# Editing a nanobody against a JAB domain-containing protein

The target is a JAB domain-containing protein from Bacteroidota: MQSIKKVHYKKQAIEMFQSEIEKFEGLESGGVLIGHLEDDVLIIDKASNGGPNAVHEEFYFRADPNYIDMFIDMEIANSDCKLRYIGEWHTHPQIDPTPSDLDLQSLNEISESSGDFCILLIIGAINFQPKFFSKQAISIIKHVKERKFYLLKLNP

The starting nanobody, numbered sequentially along its chain: EVQLVESGGGLVQPGGSLRLSCAASGGTSISDPMGWFRQAPGKEREFVAAIFWSGTTTAYADSVKGRFTISADNSKNTAYLQMNSLKPEDTAVYYCAKLSRFFKDDWGQGTLVTVSS

Modelled complex:
Amino acid sequence: MQSIKKVHYKKQAIEMFQSEIEKFEGLESGGVLIGHLEDDVLIIDKASNGGPNAVHEEFYFRADPNYIDMFIDMEIANSDCKLRYIGEWHTHPQIDPTPSDLDLQSLNEISESSGDFCILLIIGAINFQPKFFSKQAISIIKHVKERKFYLLKLNP
Amino acid sequence: EVQLVESGGGLVQPGGSLRLSCAASGGTSISDPMGWFRQAPGKEREFVAAIFWSGTTTAYADSVKGRFTISADNSKNTAYLQMNSLKPEDTAVYYCAKLSRFFKDDWGQGTLVTVSS
């Protein structure tokens, strides 16, 4: 596969990010990303929240695994298998969006399961607004065969 | 390496039934999502049915709902597509796929289904 040149986040995904940032004041939140490819553009059609048993801490987030599994399957099924699980997202409400070692380890584990690529979106800094989204977020694409990370900044 | 072998295709009259099978081998479990797709001459490959988590979630194209049923037998590492009330427009090469949650699916070689009077 050619490298992904651009990531585009659809309205429903952006609304989920905004809703979770507003709901969890100063705590990390996140979920999974569901989407598809159009040539070299990765389209993020939807994002999940973390689910009812997620862990939200100032510097740590873990989604509810049962909720995430069901969300992924339902979105793939509802799209007639056109959409796929492509990665994860979470917030850094207390720090900038620089990935931690734990974030990179998680991304590596997901990419090894995918056998190709996966994306990690990190949204940093307190009081996120959609208009500041691109200045405070980093999209990281991991390609398994190249063992490289590609940093893509979000564009409003 | 994953190998998927379809069987059960053939010629059938409108209103008839066929059952397709897809046997998986090569280091994967049928518990991964499995799907059926089809391609008619001159058309793009289209989704038919999928089964997730050994039957907890299924999906069907609108054109086959109520007529086709997907199932799986984990002990035989095999997925099935029961096709009832067949119509001429169901004529196609039917492909089994092991669906990745990601973008890397594995495909069978296909089995031809012809529905003709």

Every structure and outcome here is a computed prediction, with no binding measured.

## 1. Variant I30S, T57L

Assuming the binder acquires I30S and T57L, the complex is predicted to be more stable. In CDR2, Thr57 only grazes the target's Met74 and Ala77, whereas Leu57 rests against both and reaches Asp73. The larger nonpolar side chain plausibly covers this helix better. Position 30 in CDR1 makes no steady contact either way, though its contribution cannot be separated. This variant becomes the incumbent, the design to build on and beat.

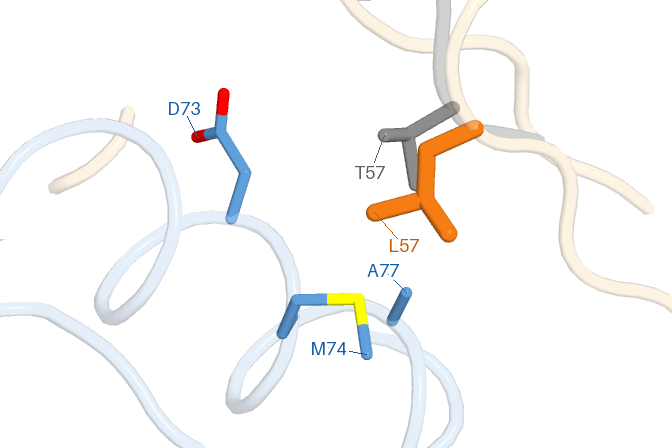
T57L beside target Asp73, Met74 and Ala77, with the old side chain gray, the new one orange and target residues blue. The close-ups each come from a single predicted structure, whose polar contacts are dashed; the description keeps to bonds found in a majority of the models.

## 2. Variant F52L, F102L, F103H

With F52L, F102L and F103H, predicted binding weakens sharply. The incumbent's Phe52, in CDR2, lies against target Asp73, Ile76 and Ala77. In CDR3, Phe102 meets target Tyr85, Ile110 and Ser114, while Phe103 meets His36, Arg84, Ile86 and Phe117. The variant docks differently: Leu52 moves to target Met74 and Asn78, Leu102 to Pro52 and Tyr67, and His103 to Glu20, Lys23 and Phe24. The phenyl rings probably help anchor the original pose.

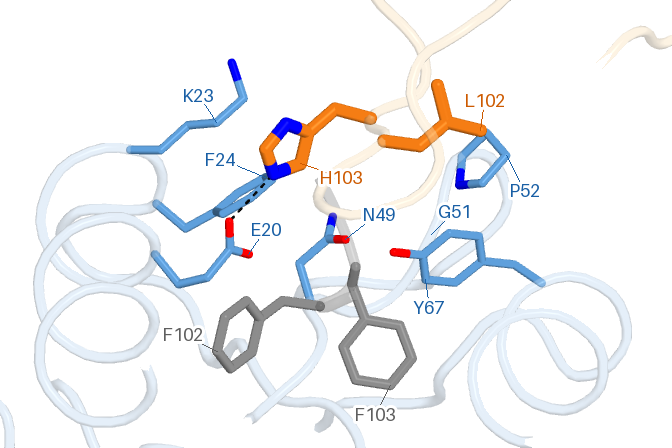
F103H and F102L near target Glu20, Phe24, Asn49 and Tyr67, with the old binder laid onto the new pose.

## 3. Variant F102W, F103P

The F102W, F103P variant has lower predicted affinity than the incumbent. Trp102 keeps the contacts of Phe102 and adds target Ile86 and Cys118, while the compact Pro103 no longer reaches target His36. That loss may outweigh the larger ring's gains, but neither edit is tested alone.

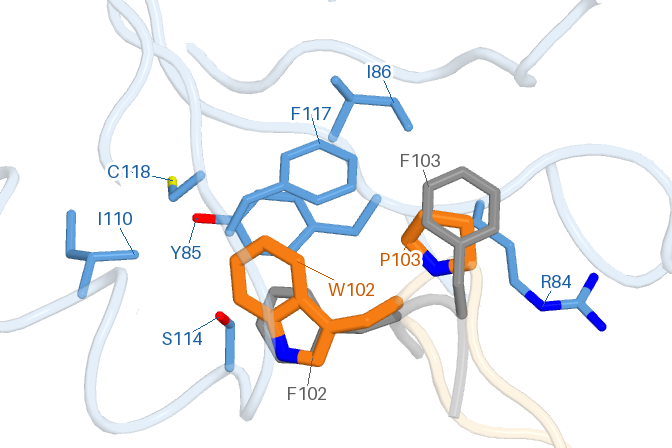
F102W and F103P among target Arg84, Tyr85, Ile86, Phe117 and Cys118.

## 4. Variant S100N, F102R, D105T

The modelled interaction of the S100N, F102R, D105T variant loses much strength against the incumbent. Target Arg84 loses its hydrogen bond to the backbone of binder Ser100 and its salt bridge to Asp105. Arg102 pairs with target Asp69 but abandons Ile110 and Ser114, and binder Arg101 loses its backbone pairing with target Tyr85. The new salt bridge seems poor compensation for this disruption of CDR3.

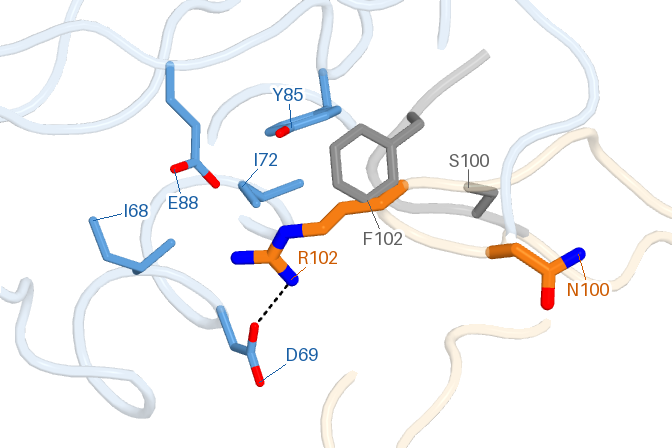
F102R and S100N near target Asp69, Ile72 and Tyr85, with the old binder laid onto the new pose.

## 5. Variant S100P, R101P, F102L

The S100P, R101P and F102L edits severely compromise predicted affinity. No reliable placement emerges for the variant. The incumbent's Arg101 forms salt bridges with target Asp69 and Asp73, lies along Ile72 and Ile76, and pairs backbone to backbone with Tyr85. Proline has neither the charge nor a backbone NH, and consecutive prolines may also distort the loop.

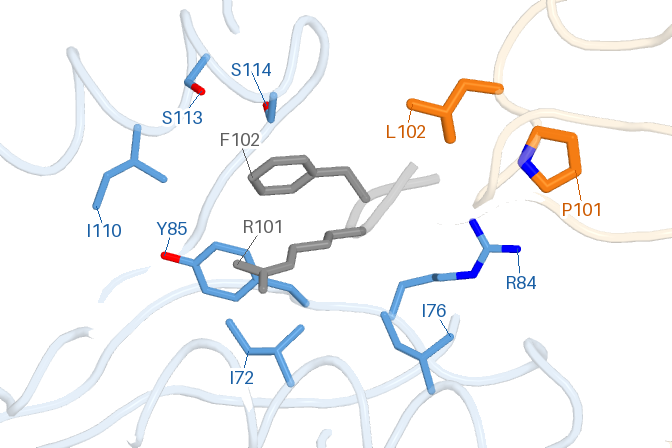
R101P and F102L near target Ile76, Arg84 and Tyr85, with the variant laid onto the earlier pose.

## 6. Variant P33A, S54G, G55N

If the binder takes on P33A, S54G and G55N, the complex is expected to be more stable. Gly55 in CDR2 has no steady contact, but Asn55 touches target Met70 and hydrogen-bonds to Asp73, a good partner for an amide. This is the likeliest explanation, although positions 33 and 54, without lasting contacts before or after, could affect loop shape. The variant becomes the incumbent.

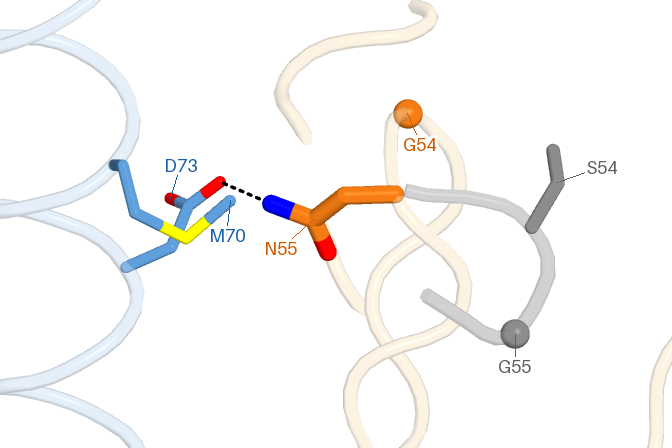
G55N and S54G with target Met70 and Asp73, the old binder laid onto the new pose.

## 7. Variant R101G, F102Y

With R101G and F102Y, computed binding falls steeply. The model cannot settle on a docking arrangement. Glycine removes the side chain that pairs with target Asp69 and Asp73, while tyrosine adds a hydroxyl to the ring beside target Ile110. Either could contribute.

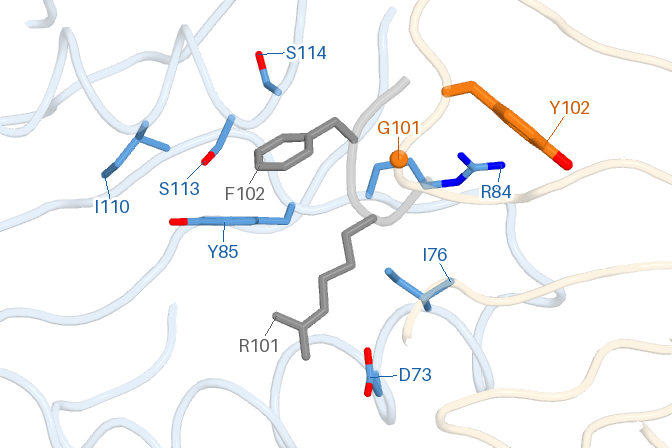
F102Y and R101G near target Asp73, Tyr85 and Ile110, with the variant laid onto the earlier pose.

## 8. Variant F102M, F103H, D105N

For F102M, F103H and D105N, predicted affinity is far below the incumbent's. Met102 still lies against target Tyr85 and Ile110, but His103 leaves the patch around Ile86 and Phe117 for Ser114. Asn105 reduces the salt bridge with target Arg84 to a hydrogen bond, and binder Leu99 loses target Cys81. New hydrogen bonds from binder Asn55 to target Asp69 apparently cannot offset these losses.

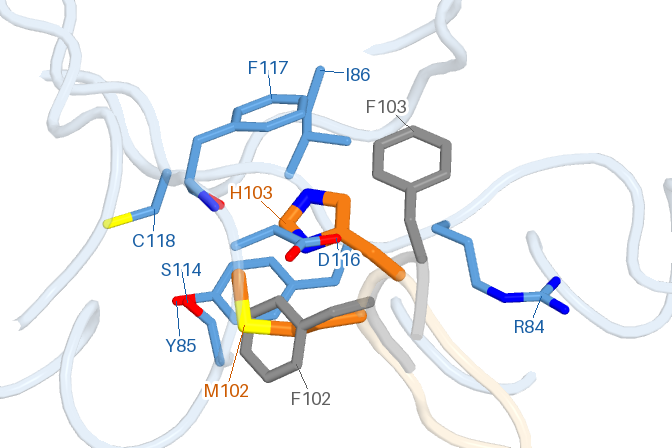
F102M and F103H near target Tyr85, Ile86, Ser114 and Phe117.

## 9. Variant F52N, F102Y

The F52N, F102Y variant's predicted interaction is much weaker than the incumbent's. Asn52 only brushes target Asp73, giving up Ile76 and Ala77, and binder Asn55 loses target Met70. Tyr102 touches target Ser113 in place of Ile110. Both edits make a ring position more polar, which probably suits these nonpolar surfaces poorly.

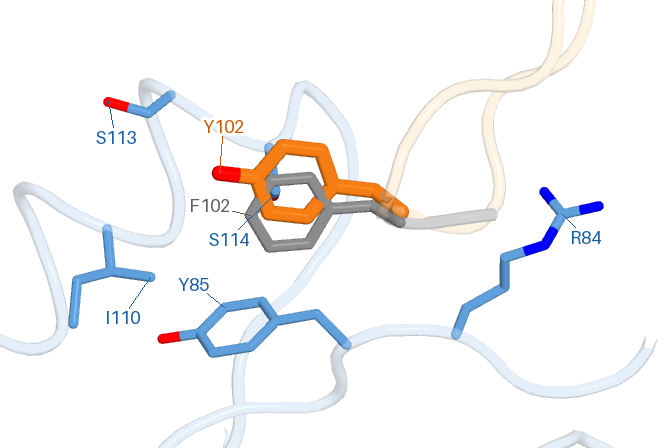
F102Y beside target Tyr85, Ile110, Ser113 and Ser114.

## 10. Variant A50D, R101D, D105E

The A50D, R101D and D105E edits greatly reduce expected affinity. The binder's position becomes uncertain. In the incumbent's arrangement, Asp101 would face target Asp69 and Asp73, likely turning attraction into repulsion. Asp50 adds a charge where alanine skims target Cys81, and Glu105 lengthens the partner of target Arg84.

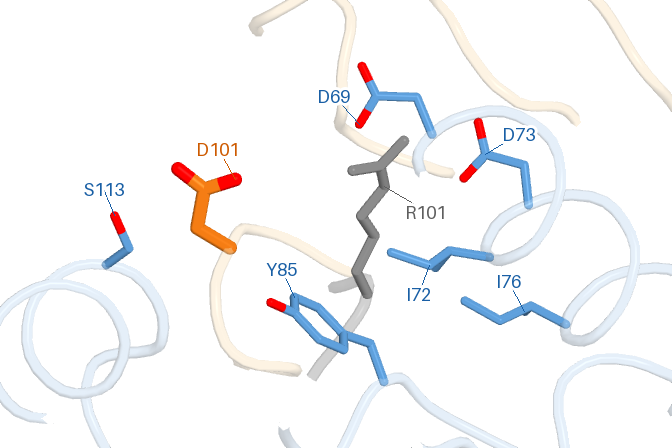
R101D near target Asp69, Ile72 and Asp73, with the variant laid onto the earlier pose.

## 11. Variant L57S, S100V

Should the binder acquire L57S and S100V, the complex is predicted to be far less stable. No dependable pose is found. Serine is probably too small to cover target Met74 and Ala77 as leucine does. Ser100 bonds to target Arg84 through its backbone, so any harm from the branched valine may come through crowding or loop shape.

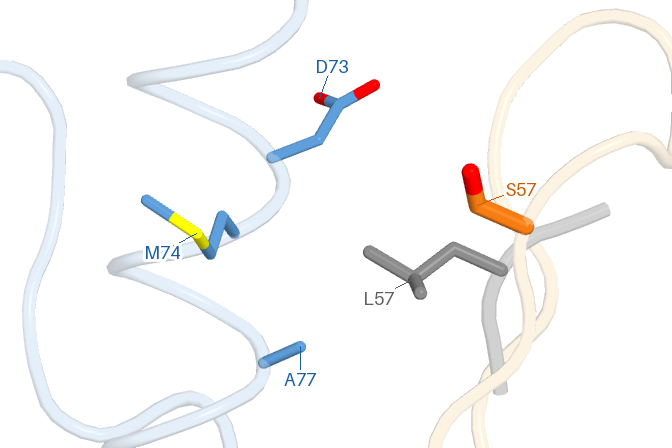
L57S beside target Asp73, Met74 and Ala77.

## 12. Variant L99R, R101Q, F103L

With L99R, R101Q and F103L, modelled binding weakens greatly. The docking is unresolved, so only the incumbent's contacts offer clues. Gln101 cannot form salt bridges with the target's aspartates, Leu103 offers less surface to target Ile86 and Phe117, and Arg99 puts a charge where leucine meets target Cys81.

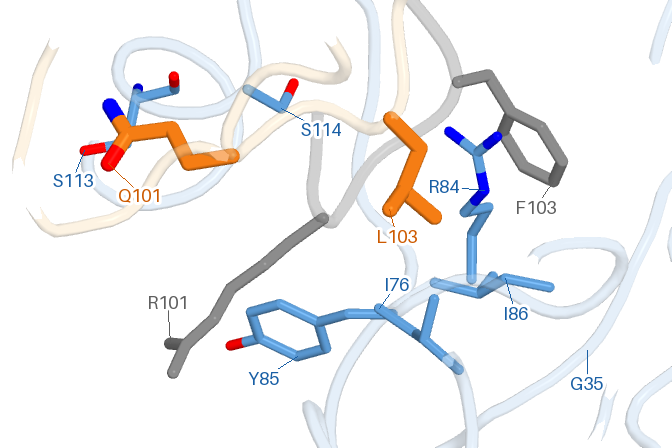
F103L and R101Q near target Ile76, Arg84 and Ile86, with the variant laid onto the earlier pose.

## 13. Variant F52K, F102Y, D105M

The variant carrying F52K, F102Y and D105M has much lower computed affinity than the incumbent. Its placement is again unreliable. Lysine replaces the flat ring over target Ile76 and Ala77, methionine cannot balance the charge of target Arg84, and tyrosine again brings a hydroxyl toward target Ile110. The losses may well add up.

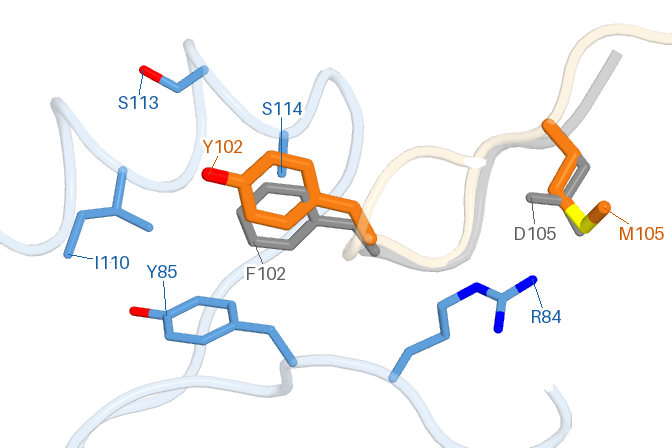
F102Y and D105M with target Arg84, Tyr85 and Ile110.

## 14. Variant T28I, S31T, D32E

The predicted interaction of the T28I, S31T, D32E variant gains strength over the incumbent. None of these CDR1 positions touches the target steadily before or after, so contacts do not explain the gain. An effect on loop conformation is possible. All three edits carry forward into the new incumbent.

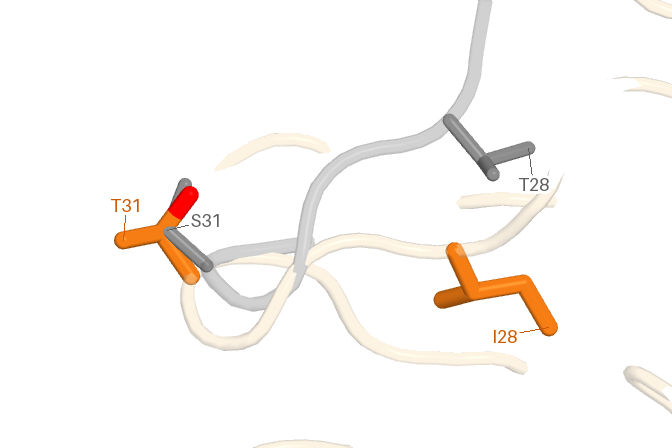
S31T and T28I, with no target residue close enough to be drawn.

## 15. Variant L57Q, R101Y, F102I

The L57Q, R101Y and F102I edits heavily compromise predicted affinity. The model gives no trustworthy arrangement. Tyr101 offers bulk but no positive charge for target Asp69 and Asp73, Gln57 is more polar against target Met74, and Ile102 removes the ring beside target Tyr85. Each plausibly contributes.

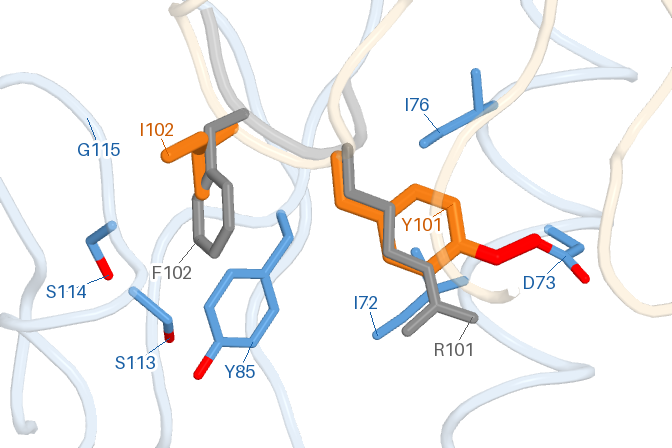
R101Y and F102I near target Ile72, Asp73, Tyr85 and Ser114.

## 16. Variant E32D, T56G, L99K

Assuming the binder acquires E32D, T56G and L99K, the complex is expected to be less stable. Lys99 still touches target Cys81 but brings its positive charge close to Arg84, suggesting repulsion. Binder Phe47, in the framework, loses target Cys81, and Arg101 no longer lies snugly against target Asp69. Positions 32 and 56 have no steady contacts, though indirect effects remain possible.

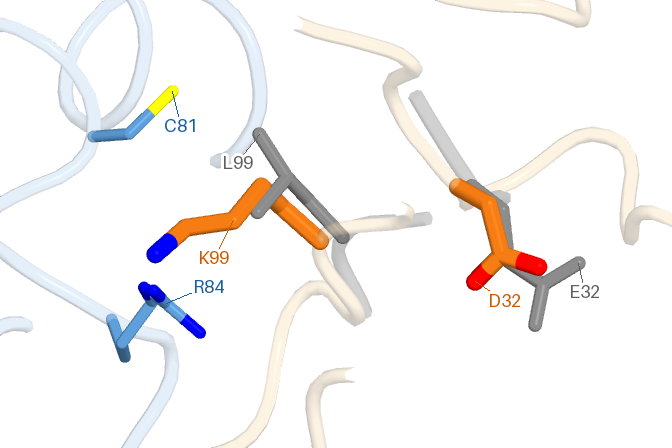
L99K and E32D with target Cys81 and Arg84.

## What the predictions favor

Variant 14 is the best overall, with a confidently modelled interface and far better predicted binding than the start. It carries T28I, I30S, S31T, D32E, P33A, S54G, G55N and T57L.

Its sequence is: EVQLVESGGGLVQPGGSLRLSCAASGGISSTEAMGWFRQAPGKEREFVAAIFWGNTLTAYADSVKGRFTISADNSKNTAYLQMNSLKPEDTAVYYCAKLSRFFKDDWGQGTLVTVSS

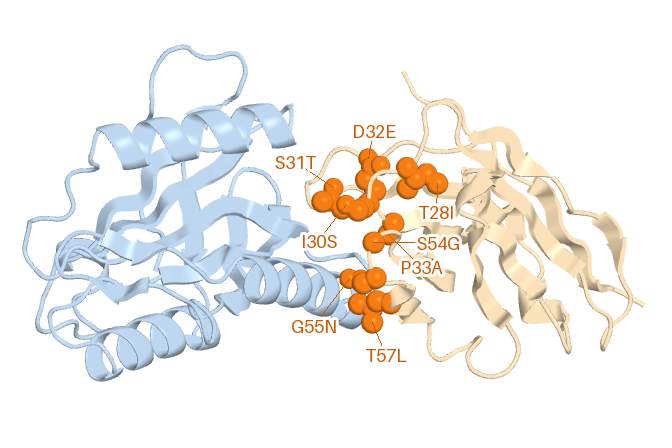
The final complex, with the target pale blue, the binder pale orange and side chains that differ from the start as orange spheres.

Because edits come in groups, preferences at single positions are inferences. The predictions favor keeping CDR3 intact: Arg101 for the target's acidic Asp69 and Asp73, Phe102 for Tyr85 and Ile110, and Phe103 for His36, Ile86 and Phe117. Target Arg84 appears best served by the binder's backbone at Ser100 and Phe102, with a negative charge at Asp105.

Along the target helix from Met70 to Ala77, the predictions favor a ring at binder position 52, a hydrogen-bonding amide at 55, a sizeable nonpolar side chain at 57 and the existing Ala59. Binder Phe47 and Leu99 supply nonpolar cover for target Cys81.

They disfavor removing or reversing the charge at binder position 101, replacing the phenylalanines at 52, 102 and 103, neutralizing Asp105, and placing a positive charge at 99 near target Arg84. The predicted gains all come from edits in CDR1 and CDR2, around an unchanged CDR3.